The target was the cell wall-active antibiotics response LiaF-like C-terminal domain-containing protein from Mucilaginibacter.

Target sequence: MNILSGTMTENTDESFNTATIFGEIKRTILSKDFKGGSVKNMFGNTELDFTQADITGNAVVNISQLFGQVTIAVPVDWRVETDVTHILSEMEDDRSYLVRKQRSNKILTLTGLSVFAAVEIVNSLED

Starting minibinder sequence: NNDNKKETRKQVFKVRSFYQMLAPIAVIRLILYGGSEKDIKETLIILIILKLISKKIVKEIRKAN

Co-folded model of the target and the binder:
Amino acid sequence: MNILSGTMTENTDESFNTATIFGEIKRTILSKDFKGGSVKNMFGNTELDFTQADITGNAVVNISQLFGQVTIAVPVDWRVETDVTHILSEMEDDRSYLVRKQRSNKILTLTGLSVFAAVEIVNSLED
Amino acid sequence: NNDNKKETRKQVFKVRSFYQMLAPIAVIRLILYGGSEKDIKETLIILIILKLISKKIVKEIRKAN
Repeated sequence: MNILSGTMTENTDESFNTATIFGEIKRTILSKDFKGGSVKNMFGNTELDFTQADITGNAVVNISQLFGQVTIAVPVDWRVETDVTHILSEMEDDRSYLVRKQRSNKILTLTGLSVFAAVEIVNSLED
Repeated sequence: NNDNKKETRKQVFKVRSFYQMLAPIAVIRLILYGGSEKDIKETLIILIILKLISKKIVKEIRKAN
């Protein structure tokens, strides 16, 4: 159980689960056949870095957050589909127009619930 | 300008964090004092106002940068 975290972790498994009450978690996914995972976030900041990961078809990440922020960095050749329910919550996609419009068989689907929160999609956490 | 984009993200993150932390204070007060229908409506109004203020500040930060 990780209640207070400003740690950065790397994940080589095909899936992940992370839960934060408050604090910051940065998780770098290194799997080349990522299948999915979950983010449970109450007051924290969760950064998921998929820029070194790969998927062979579809992967699903469930986001369940209250009063938090989730930032997801994806490779440029991934399509992102969003099916997250937002209540007083922001959904922002800060990727370029060309990246957002490309067709790809590599699909990351975001699901879940985001209340009084924010979800942001980027191509890099360090730019 | 990559440095400007990174700084803007940090500013937006700080603003969102501040206003998102105020929301549970309002909810905790509702729980502690017991929630009449009027108290629940007032809490919802406060949460909406807090979110609108946060969104406006974020918009101004992005316009300035």

All structures and binding effects described here came from computation, not measurement.

The first mutant changed binder Lys55 to Arg, in helix 2, where the lysine rested against the target's Glu90. Predicted affinity held about level, and the starting sequence remained the working design. The arginine reached target Leu88, Glu90 and the Ser89 backbone, and binder Gln20 gained hydrogen bonds. However, binder Lys51 lost its salt bridge to Glu90, which may have cancelled those gains.

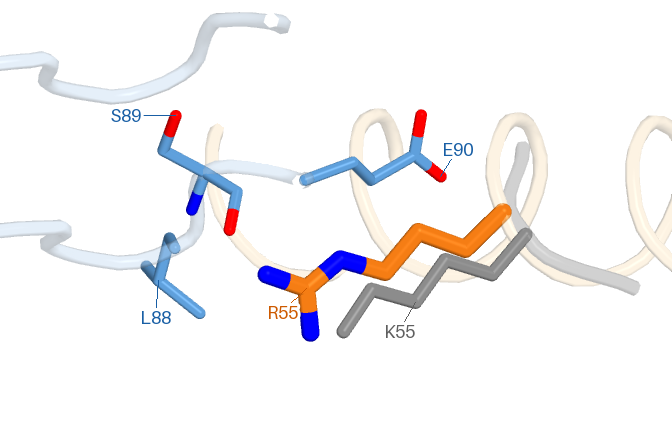
Lys55 to Arg, with the old side chain in gray, the new one in orange, and target Leu88, Ser89 and Glu90 in blue. These views use one predicted model apiece and draw its polar contacts as dashes; the discussion ignores those that don't recur across predictions.

Next came Ala23 to Leu, in binder helix 1, where the alanine lay against target Phe67. This mutant was far less likely to bind, by the model, and was dropped. It had no reliable placement on the target, but a plausible explanation was that the space beside Phe67 fitted little more than a methyl group.

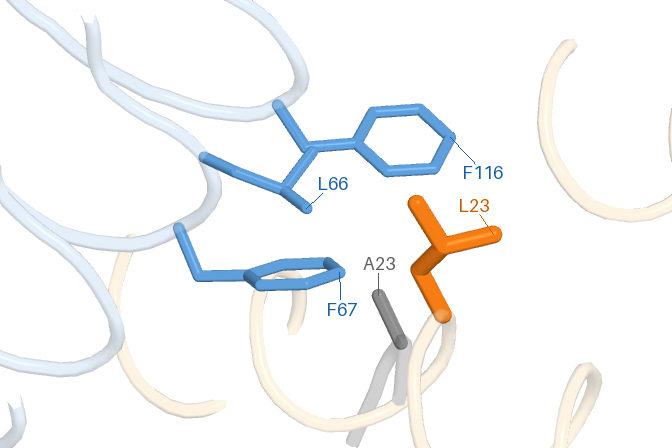
Ala23 to Leu, beside target Leu66, Phe67 and Phe116.

A double mutant combined Phe13 to Thr in helix 1 with Lys55 to Tyr. The phenylalanine had touched target Asn45 and Gln69, and the lysine Glu90. Predicted affinity barely moved, so neither replacement was kept. Thr13 hydrogen-bonded to Gln69 through its backbone, Tyr55 stayed against Glu90, and binder Arg16 and Ser17 gained polar contacts. The aromatic ring at position 13 seemed dispensable.

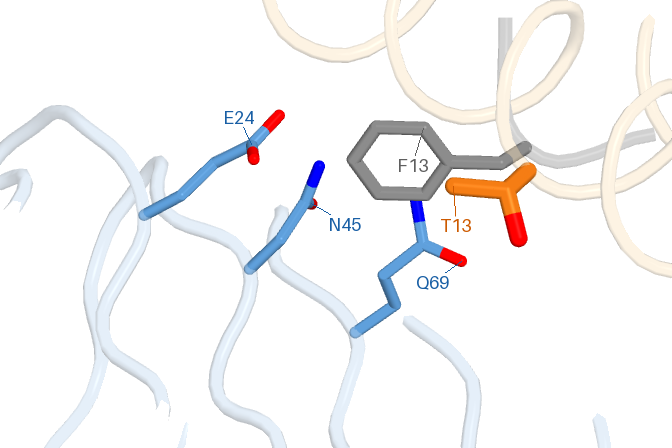
Phe13 to Thr, with target Glu24, Asn45 and Gln69.

Lys6 to Asn and Gln20 to Leu were tried together in helix 1. Lys6 had grazed target Glu126 and Asp127, while Gln20 lay along target Phe67, Gly68 and Gln69. Predicted affinity fell, and the pair was discarded. No dependable bound structure emerged. Losing a polar amide beside the target's loop may have hurt, but the two replacements could not be judged separately.

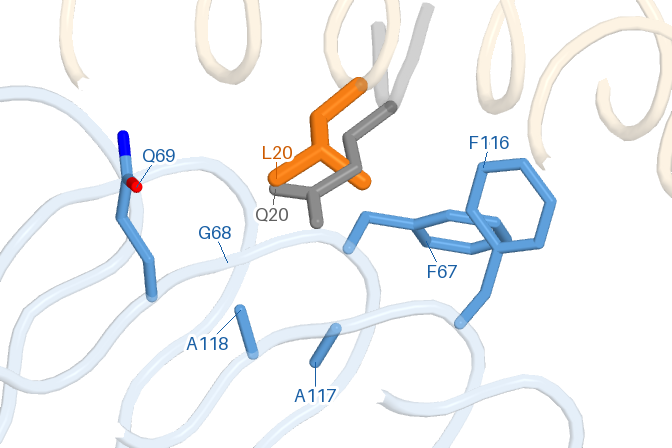
Gln20 to Leu, near target Phe67, Gly68, Gln69 and Phe116.

Another mutant paired Asn2 to His with Ala23 to Tyr. Binder Asn2 had only brushed target Asp127, whereas Ala23 sat against Phe67. By the model, binding became less likely, and the working design stood. The mutant's position on the target was uncertain. Although His2 could have contributed, the result echoed the earlier leucine and suggested that position 23 had little room for bulk.

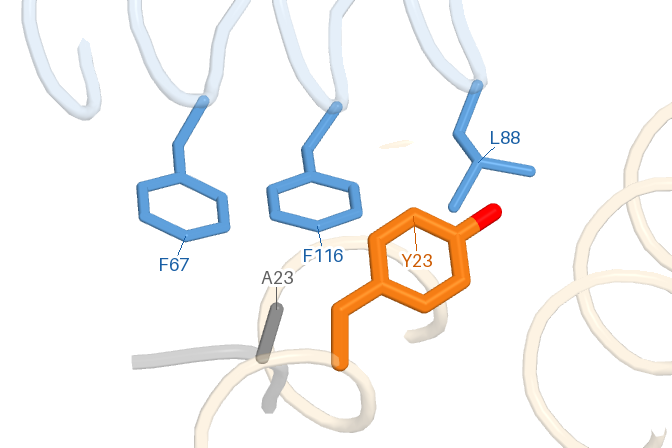
Ala23 to Tyr, with target Phe67, Leu88 and Phe116.

Phe13 to Gln then replaced the binder ring lying on target Asn45 and Gln69. Predicted affinity rose, and this became the working design. The glutamine hydrogen-bonded to target Glu47, while resting on Gln69 and bonding to it through the backbone. An amide probably suited these polar strands better than a hydrophobic ring, and it could reach farther than threonine.

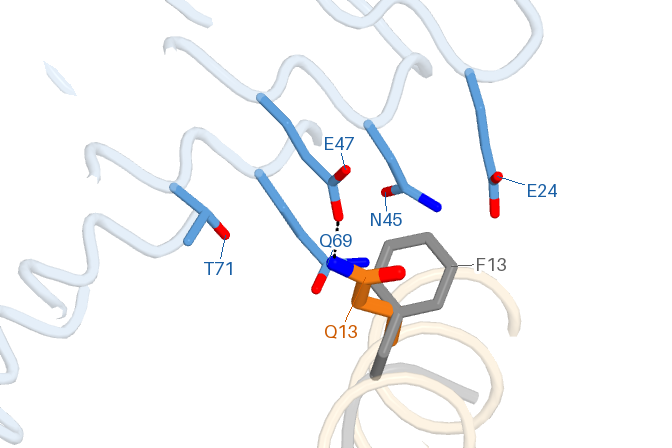
Phe13 to Gln, facing target Asn45, Glu47, Gln69 and Thr71.

On that background, Asp3 to Lys was combined with Lys55 to Arg. Asp3, near the start of helix 1, had no lasting target contact, and Lys55 touched target Glu90. The model found this mutant more likely to bind, and both replacements were carried forward. Arg55 formed a salt bridge with Glu90, while binder Arg9 and Gln13 gained contacts with target Glu120 and Thr71, respectively. Lys3 found no steady partner, though its charge may have suited this acidic face. Arg55 alone had made little difference earlier, so the credit could not simply go to it.

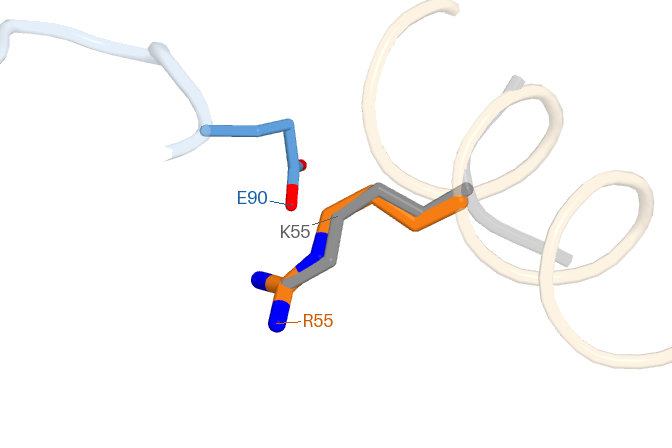
Lys55 to Arg, beside target Glu90.

Leu44 to Ile altered a helix 2 residue that made no consistent contact with the target. Predicted affinity was essentially unchanged, and leucine stayed. Isoleucine did not engage the target either, so the similar side chains were probably interchangeable, although the salt bridge from binder Lys51 to target Glu90 disappeared.

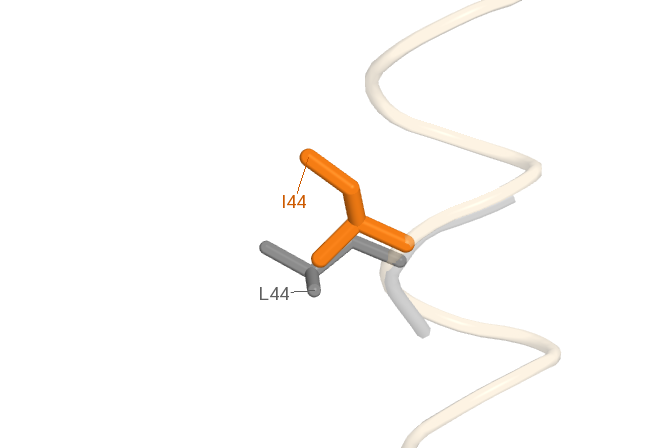
Leu44 to Ile, with no target residue near enough to show.

The following mutant carried Gln20 to Asp and Leu50 to Ala. Binder Gln20 had touched target Phe67, Gly68 and Phe116 and hydrogen-bonded to the Gly68 backbone, while Leu50, in helix 2, skimmed Phe116. A fall in predicted affinity ruled the pair out. Asp20 retained only Phe67, Ala50 had no stable contact, and several contacts elsewhere were lost. A short, charged side chain unable to donate hydrogen bonds probably fitted this aromatic patch poorly, though trimming Leu50 may also have mattered.

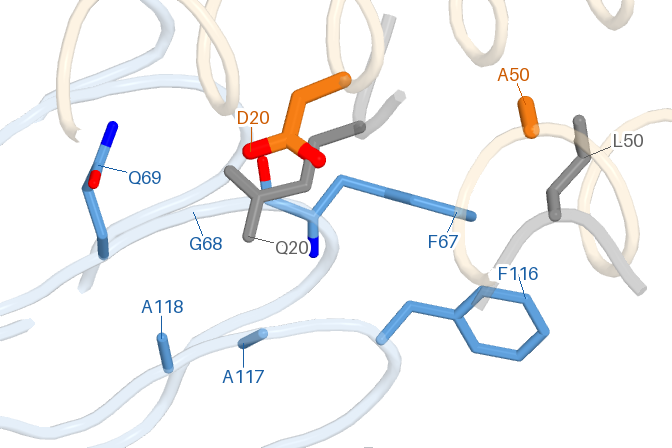
Gln20 to Asp and Leu50 to Ala, with target Phe67, Gly68, Gln69 and Phe116.

Pro24 to Ala changed a helix 1 residue that leaned on target Phe43 and Phe67. Binding became more likely, by the model, and the alanine joined the working design. It kept the Phe43 contact, while binder Val27 and Leu47 settled against Phe67 and Gln20 bonded to that residue's backbone. A few other contacts lapsed. Proline lacks the backbone hydrogen needed for regular helical bonding, so removing it may have let the helix sit better against these loops.

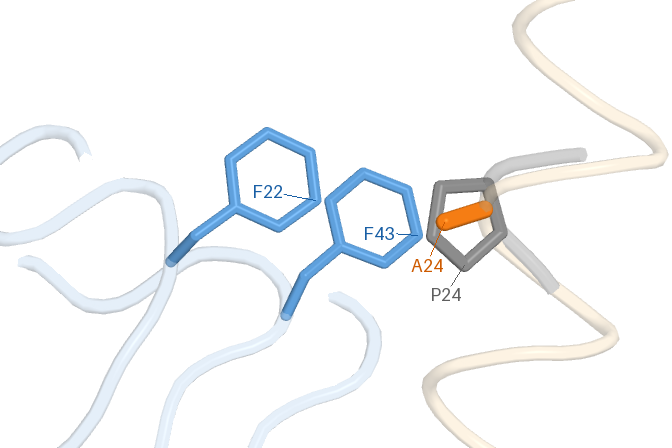
Pro24 to Ala near target Phe22 and Phe43, with the old binder overlaid on the new pose.

In helix 2, Ile45 to Glu replaced a side chain with no regular partner on the target. Predicted affinity fell sharply, and isoleucine was retained. The model could not place the mutant with confidence. Ile45 may have helped hold the binder's helices together, a job for which a charged residue is poorly suited.

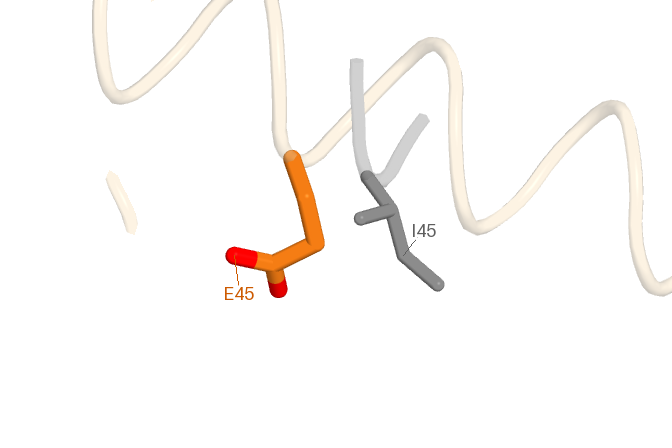
Ile45 to Glu, overlaid on the earlier design's pose, with no target residue close enough to draw.

Position 13 changed again with Gln13 to Asp. At this stage, the binder's glutamine held target Gln69 through a backbone hydrogen bond. The mutant was less likely to bind, by the model, and was set aside. Aspartate still bonded to Gln69, but sat close to target Glu47 and Glu120, and binder Arg16 and Ser17 lost contacts with Gln69. Charge repulsion was the likely problem, consistent with neutral threonine and glutamine being accepted here.

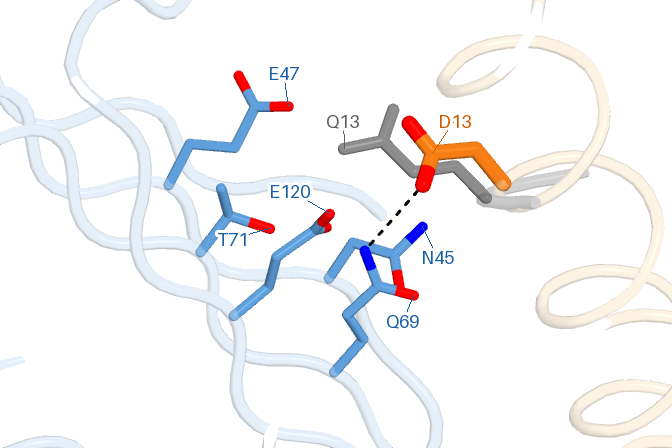
Gln13 to Asp, with target Glu47, Gln69 and Glu120.

Arg9 to Lys swapped one positive residue for another in helix 1, where the arginine formed a salt bridge with target Asp94. The fall in predicted affinity was large, so arginine stayed. Lysine preserved that bridge, but binder Gln13 and Ser17 lost their hydrogen bonds to target Gln69, and binder Arg62 lost its bridge to Glu120. The local contact did not explain the result; the wider losses hinted at a shift in how the binder sat.

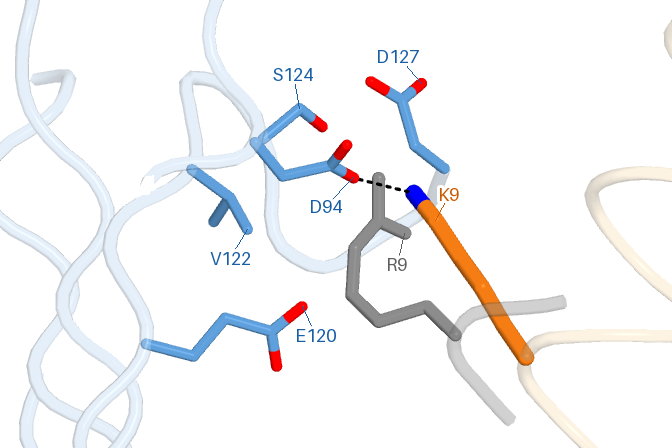
Arg9 to Lys, near target Asp94, Glu120, Val122 and Asp127.

Ser54 to Gln lengthened a helix 2 residue that had no persistent target contact. Predicted affinity rose, and the replacement entered the working design. Gln54 hydrogen-bonded to target Glu90, binder Arg16 came to rest on the same glutamate, and binder Gln20 traded side-chain packing with Phe67 for a bond to Gln69. The longer side chain apparently crossed a gap that serine could not.

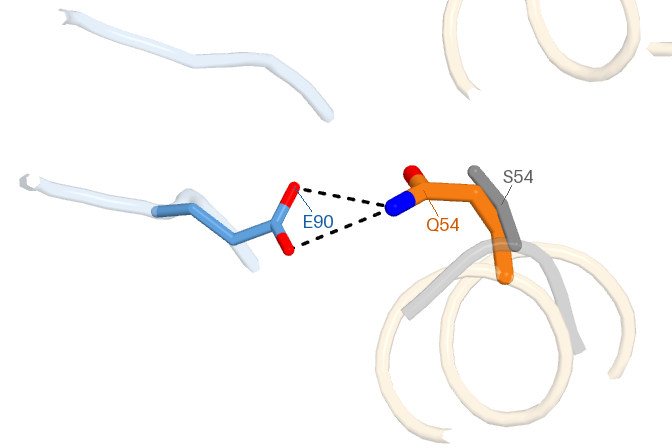
Ser54 to Gln, beside target Glu90.

Tyr19 to Ile removed a helix 1 ring that touched target Phe67 and Phe116. By the model, binding was about as likely as before, and tyrosine remained. Isoleucine touched only Phe116. Binder Lys10 gained a salt bridge to target Glu47 while Arg16 lost one to Glu90, so gains and losses may have balanced.

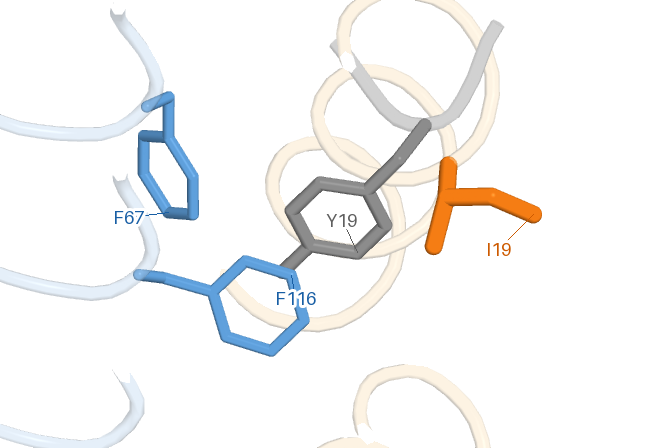
Tyr19 to Ile, with target Phe67 and Phe116.

Gln20 to Phe replaced a binder amide that now hydrogen-bonded to target Asn45 and Gln69 and the backbones of Gly44 and Phe67. Predicted affinity stayed about the same, leaving the working design unchanged. The ring lay across target Phe67, Gly68 and Gln69, and binder Arg16 gained polar contacts. Together these may have compensated for the missing hydrogen bonds.

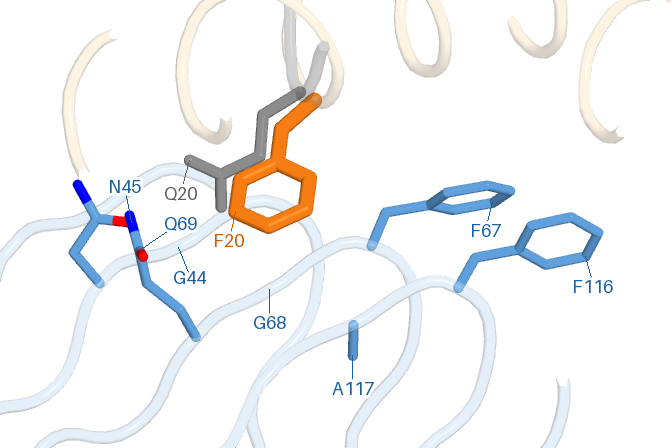
Gln20 to Phe, with target Gly44, Asn45, Phe67, Gly68 and Gln69.

The best design overall carried Asp3 to Lys, Phe13 to Gln, Pro24 to Ala, Ser54 to Gln and Lys55 to Arg. By the model, it was far more likely to bind than the starting design, and its interface was predicted with confidence.

Final sequence: NNKNKKETRKQVQKVRSFYQMLAAIAVIRLILYGGSEKDIKETLIILIILKLIQRKIVKEIRKAN

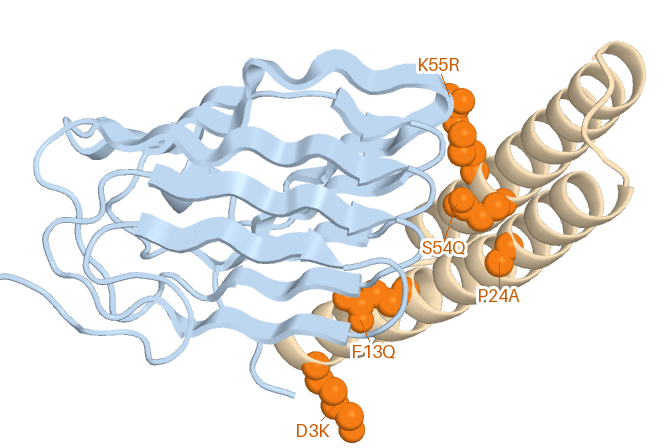
The final complex, with the target in pale blue, the binder in pale orange and side chains that differ from the start as orange spheres.

Taken together, the predictions favored a binder that matched two kinds of target surface. The hydrophobic patch of Phe43, Phe67, Leu88 and Phe116 was covered by binder Tyr19, Ala23, Ala24, Val27, Leu44, Leu47 and Ile48, with alanine preferred at 23 and 24. Along the polar strands, binder Gln13, Ser17 and Gln20 bonded to target Gln69, although a broad aromatic ring served about equally at 20. The acidic target residues Glu90, Glu92, Glu120 and Asp127 were met by long, positive or hydrogen-bonding side chains, notably binder Arg9, Lys10, Arg16, Lys51, Gln54, Arg55 and Arg62.

The predictions disfavored bulk at binder position 23, proline at 24, lysine in place of Arg9, and negative charge at 13 and possibly 20. They also favored keeping hydrophobic Ile45 over glutamate, even though it had no steady contact with the target.